# Designing an antibody against a bacterial nucleotidyl transferase domain

Picture a tryptophan on a helix, its broad ring facing the loops of an antibody. It belongs to our target, a bacterial polymerase nucleotidyl transferase domain-containing protein. Every structure and binding effect we discuss is computed, and none is measured.

Here is the target: MPETESELNNIVLSFINTLKSKGIMLEKVYLYGSRAKGTSRPDSDIDLILVSPKFSKMPFWKRWEIIGNALAEVMEPIEVLAFSPEEFEEKKEKRAGFLQYIIKQPETIDVVF

And here is the starting antibody Fv: VH: QVQLVQSGAEVKKPGSSVKVSCKASGGTINTRPVSWVRQAPGQGLEWMGWIYPIPDEANYAQKFQGRVIITADESSNTAYMELNSLKSEDTAVYYCAKEGDRRSDYRNSYYSLAFAIWGQGTMVTVSS VL: DIVLTQTPLSLPVSLGDQASISCRSSQSLLNSNGNTLLHWYLQKPGQSPKLLIYKASNRASGVPDRFSGSGSGTDFTLKISRVEAEDLGVYFCSQSVQPQSITFGAGTKLELK

That tryptophan is W64, on a helix with F60, W61 and E65. Nearby are a strand carrying E79, L81 and F83, and another helix carrying F98. Antibody residues are marked HC or LC for heavy or light chain and numbered sequentially along each chain; unmarked residues are the target's. Each round changes the best design so far, which we call the reference.

## Round 1: LC Q100E

We begin with LC Q100E in CDR-L3, and predicted affinity holds steady. The glutamine rests against W61, while the glutamate only grazes it, so this contact seems to matter little. The starting design remains the reference.

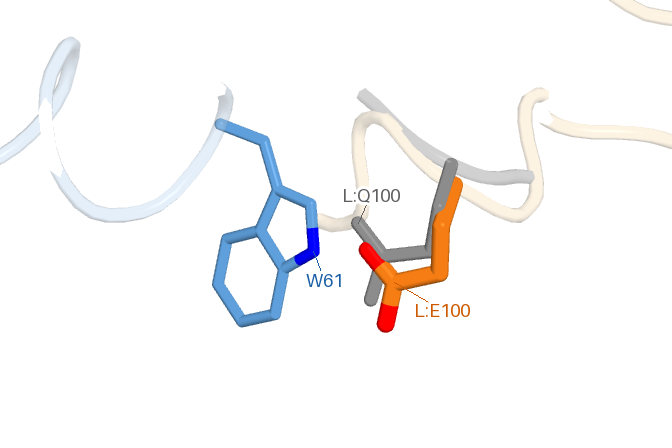
LC Q100E beside W61, with the old side chain in gray, the new one in orange and target residues in blue. Each close-up shows one of several predicted models, with close polar atoms joined by dashes; a bond that most other predictions lack is treated as absent in the text.

## Round 2: HC I54V

HC I54V, in CDR-H2, is predicted to boost binding. Isoleucine lies against L81 and F98; valine, one carbon smaller, lies against F83 and F98. Perhaps the shorter hydrophobic side chain settles more easily between strand and helix. This becomes our reference.

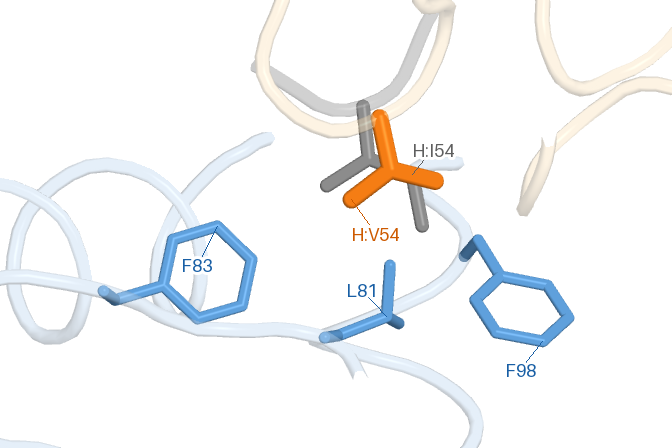
HC I54V with L81, F83 and F98.

## Round 3: HC R32N, HC V54L and HC Y111G

With HC R32N, HC V54L and HC Y111G together, predicted affinity falls. The leucine reaches further, adding L81 and K91. But the asparagine in CDR-H1 gives up the salt bridge to E79, the glycine in CDR-H3 leaves W64, and HC W50 also loses W64. Those losses plausibly outweigh the extra packing. We keep the reference.

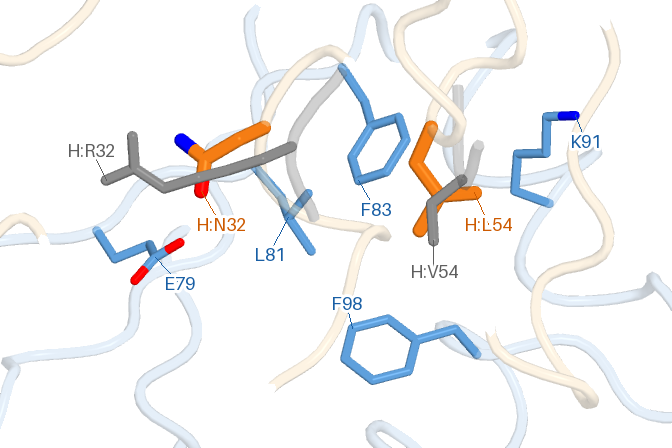
HC V54L and HC R32N with E79, L81, F83, K91 and F98.

## Round 4: HC N30D, HC R32G and HC V54T

Combining HC N30D, HC R32G and HC V54T is predicted to impair binding severely. The variant has no reliable pose, so we can only reason from the reference. There, HC N30 and HC V54 touch F98, and HC R32 pairs with E79. Adding charge and polarity beside an aromatic ring while removing a salt bridge could all be costly. We discard the set.

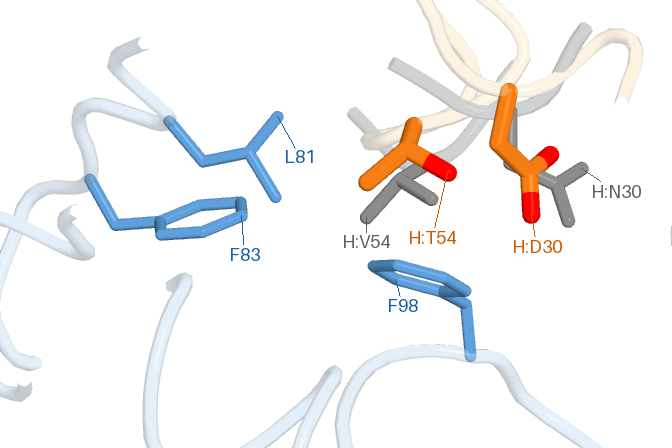
HC V54T and HC N30D laid onto the reference pose, near L81, F83 and F98.

## Round 5: HC E57Y, LC S32Y and LC P99M

For HC E57Y, LC S32Y and LC P99M, the predicted effect is strongly negative. The HC tyrosine still touches F60 but loses the glutamate's hydrogen bond to its backbone. The LC tyrosine, in CDR-L1, loses the serine's hydrogen bond to E65. The methionine meets W64 where proline met W61, and LC Q100 loses W61 too. Bulk may be displacing a close fit along this helix. The reference stands.

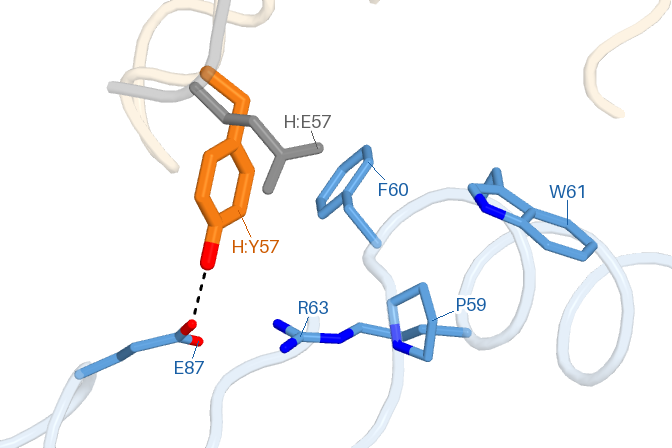
HC E57Y with P59, F60, W61, R63 and E87.

## Round 6: HC P33F, HC R103Y and HC Y106W

Next, HC P33F, HC R103Y and HC Y106W are jointly predicted to diminish binding. Phenylalanine keeps the proline's contact with W64, and tryptophan spreads from P77 onto M75 and E76. The new tyrosine touches M1, abandoning the arginine's bonds to D45 and the D43 backbone. Meanwhile, HC W50 loses W64 and HC Y52 loses L81, so the larger rings may disturb their neighbors. Nothing carries forward.

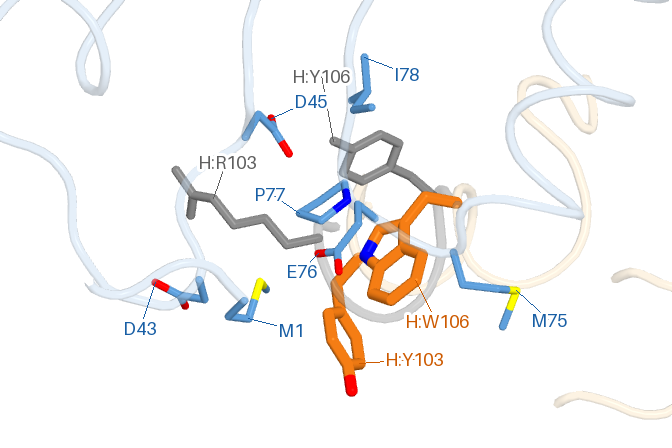
HC Y106W and HC R103Y with D43, D45, M75, E76 and P77.

## Round 7: LC S32N

LC S32N leaves predicted binding about where it is. Asparagine preserves the hydrogen bond to E65 and adds some packing against it. Either small polar side chain seems to serve, and the reference keeps serine.

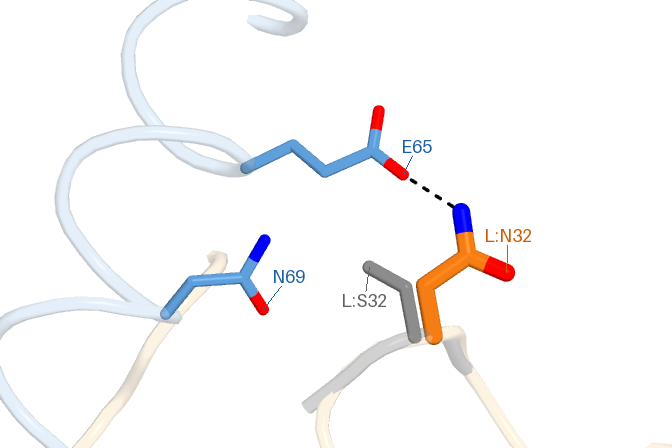
LC S32N beside E65 and N69.

## Round 8: HC Y52D, HC Y111F and HC L113I

Predicted affinity falls with HC Y52D, HC Y111F and HC L113I. The phenylalanine keeps W64 and adds E65, while HC position 113 only brushes W64 either way. The aspartate retains W64 but loses the tyrosine's contacts with F60 and L81. A short, charged group in these hydrophobic surroundings is my main suspect, though it is not tested alone. We keep the reference.

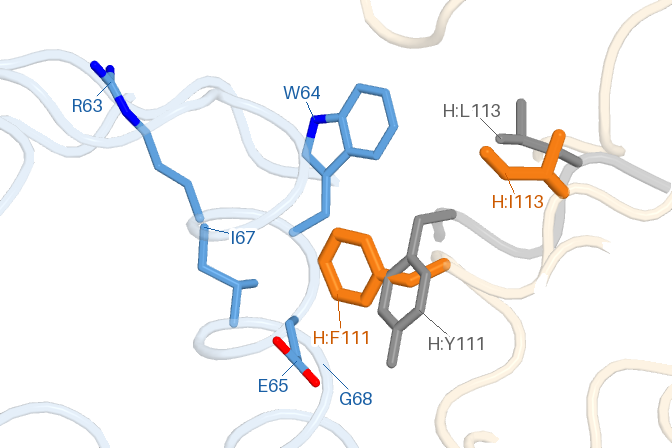
HC Y111F and HC L113I with W64, E65, I67 and G68.

## Round 9: HC R32K, HC Y52L and HC P55F

Now take HC R32K, HC Y52L and HC P55F, which together are predicted to improve binding. Lysine preserves the salt bridge to E79. Leucine touches just F60, less than the tyrosine covers. Phenylalanine, however, extends the proline's contact with F60 across A82, F83 and E87. CDR-H2 has in effect moved its aromatic ring, possibly to a better hydrophobic seat. We cannot divide the credit, and all three changes enter the reference.

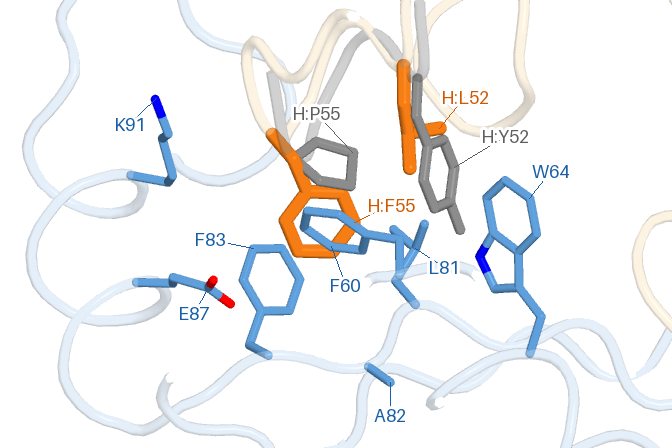
HC P55F and HC Y52L with F60, W64, L81, A82, F83 and E87.

## Round 10: HC S104P

The predicted effect of HC S104P is neutral. Neither residue makes lasting contact with the target, and CDR-H3 apparently tolerates a stiffer backbone here. Serine stays.

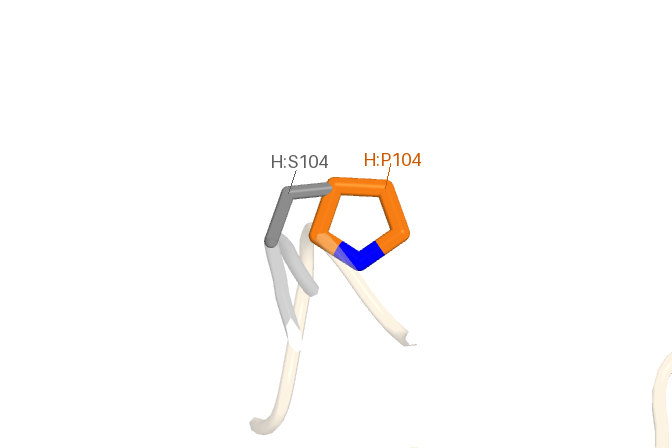
HC S104P, with no target residue close enough to draw.

## Round 11: HC Y111R

With HC Y111R, predicted affinity rises. Like the tyrosine, arginine lies against W64, but it also forms a salt bridge with E79. Its long, flat-tipped side chain suits an aromatic ring with an acid nearby, which probably explains the gain. LC N33 also picks up G68. We have a new reference.

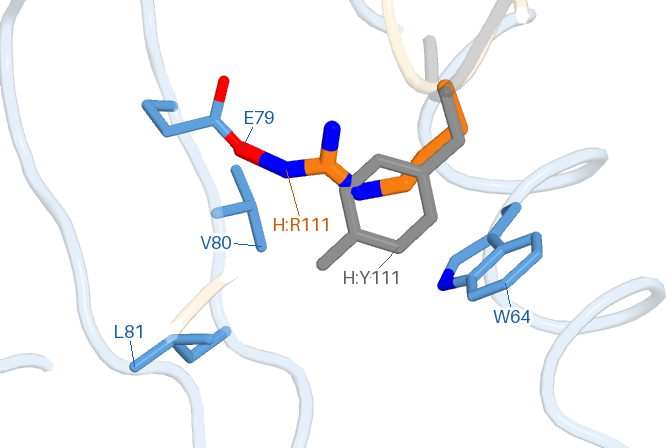
HC Y111R with W64, E79, V80 and L81.

## Round 12: HC P33V, HC N108I and LC S32L

The trio HC P33V, HC N108I and LC S32L is predicted to impair binding. Valine still touches W64, and HC position 108 remains away from the target. Leucine touches E65 but cannot supply the serine's hydrogen bond. Elsewhere, HC L52 loses F60 and HC R102 loses its salt bridge to D43. The missing polar bonds may contribute, and we keep the reference.

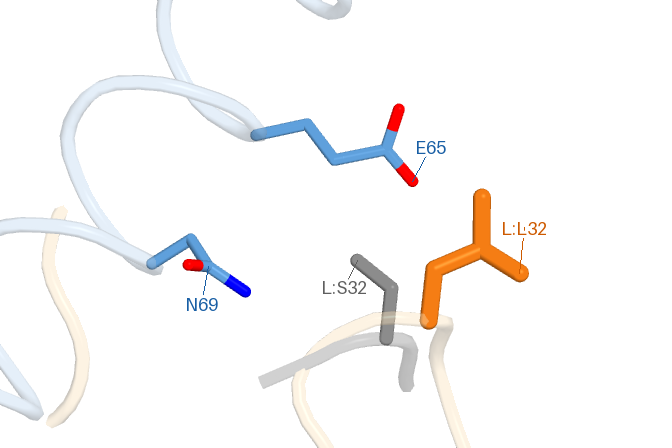
LC S32L beside E65 and N69.

## Round 13: LC N33D

LC N33D makes no clear difference to predicted affinity. Asparagine packs against G68 and N69 and hydrogen-bonds to the N69 backbone. Aspartate loses that packing but bonds to N69 through its own backbone. This edge of the site seems forgiving, and asparagine stays.

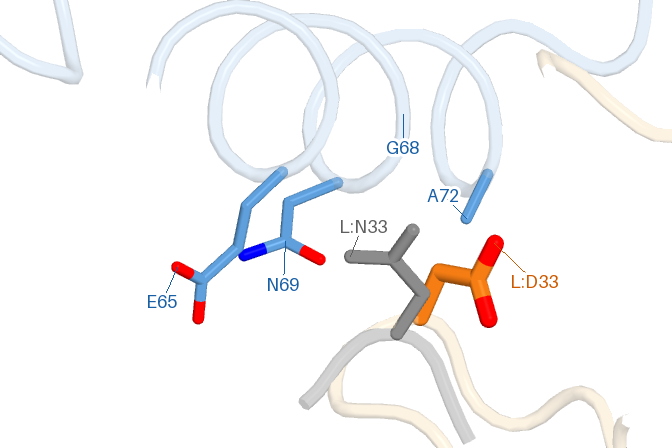
LC N33D with E65, G68, N69 and A72.

## Round 14: HC F55L, HC N108D and HC R111G

HC F55L, HC N108D and HC R111G together are predicted to diminish binding. Leucine holds only F83, where phenylalanine also spans F60, L81 and A82. Glycine loses the E79 salt bridge and most of the contact with W64. HC position 108 touches nothing steadily, so the other two changes are likelier causes. The reference is unchanged.

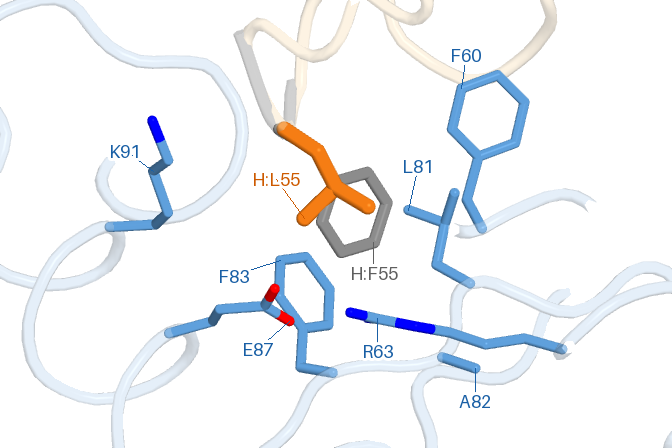
HC F55L with F60, L81, A82, F83 and E87.

## Round 15: HC L52I

Predicted affinity stays level with HC L52I. Isoleucine keeps F60 and adds W64, without evident benefit. Either branched hydrophobic residue appears adequate, so we retain leucine.

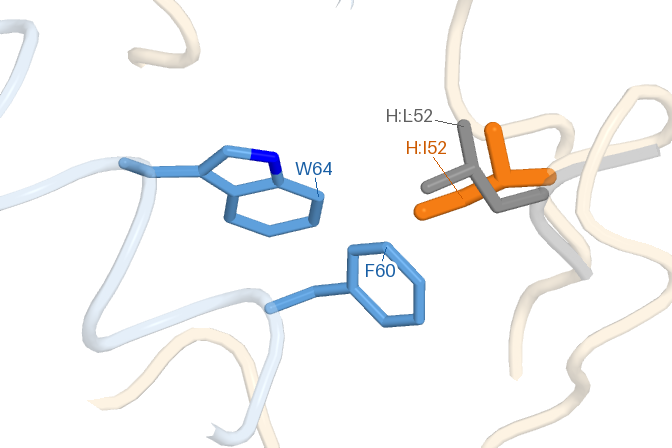
HC L52I beside F60 and W64.

## Round 16: HC N108I

On its own, HC N108I has a neutral predicted effect. Neither side chain engages the target steadily. This suggests that the decline in round 12 comes from HC P33V, LC S32L or the combination. We keep asparagine.

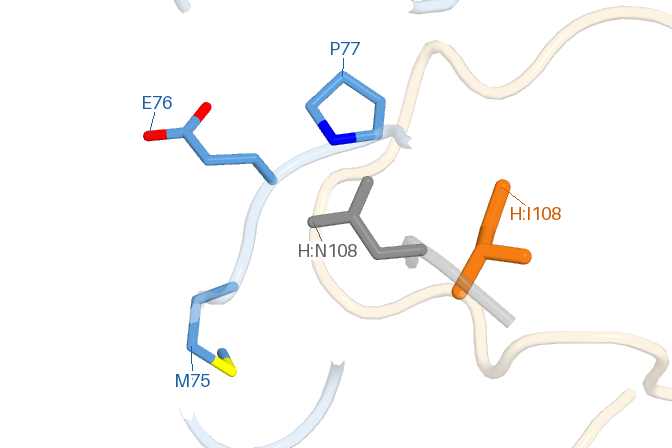
HC N108I near M75, E76 and P77.

## Round 17: HC R103H

HC R103H is predicted to leave binding essentially unchanged. Arginine hydrogen-bonds to the backbones of E76 and I78 and lies against P77 and E79, whereas histidine merely skims D45 and E79. The contacts do not explain why that loss costs so little. The reference keeps arginine.

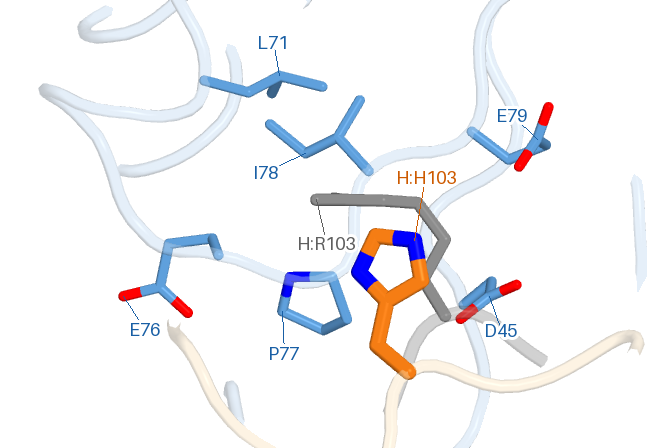
HC R103H with D45, E76, P77, I78 and E79.

## What this target wants

Our best design is the reference from round 11, carrying HC R32K, HC Y52L, HC I54V, HC P55F and HC Y111R. It is predicted to bind far better than the start, with a confidently modelled interface.

Its sequence is: VH: QVQLVQSGAEVKKPGSSVKVSCKASGGTINTKPVSWVRQAPGQGLEWMGWILPVFDEANYAQKFQGRVIITADESSNTAYMELNSLKSEDTAVYYCAKEGDRRSDYRNSYRSLAFAIWGQGTMVTVSS VL: DIVLTQTPLSLPVSLGDQASISCRSSQSLLNSNGNTLLHWYLQKPGQSPKLLIYKASNRASGVPDRFSGSGSGTDFTLKISRVEAEDLGVYFCSQSVQPQSITFGAGTKLELK

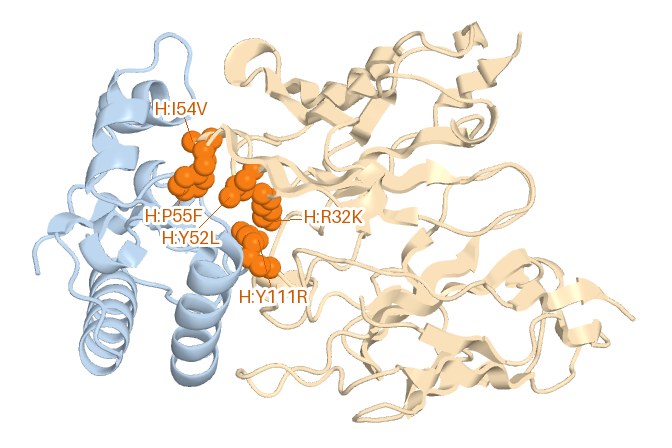
The final complex, with the target pale blue, the antibody pale orange and side chains that differ from the start as orange spheres.

The predictions favor hydrophobic cover over F60, L81, F83 and F98: a compact valine at HC 54, and phenylalanine at HC 55 alongside leucine or isoleucine at HC 52. Around W64, the model places HC P33, HC W50, HC Y110 and LC P99. Here the predictions favor arginine at HC 111, which serves both that ring and E79, with a positive residue at HC 32 also facing the acid.

At the edges, they favor a small hydrogen-bonding residue at LC 32 for E65. The framework's HC E74 pairs with K94, though we never test it. HC 104 and HC 108 look tolerant of change.

What should we avoid? The predictions disfavor designs that put aspartate or threonine on the hydrophobic patch, strip HC 111 to glycine, remove the charge at HC 32, or crowd the W64 helix with bulky replacements. Each warning comes from grouped changes, so hold it more loosely than the predicted gains from HC I54V and HC Y111R, which are each tested alone.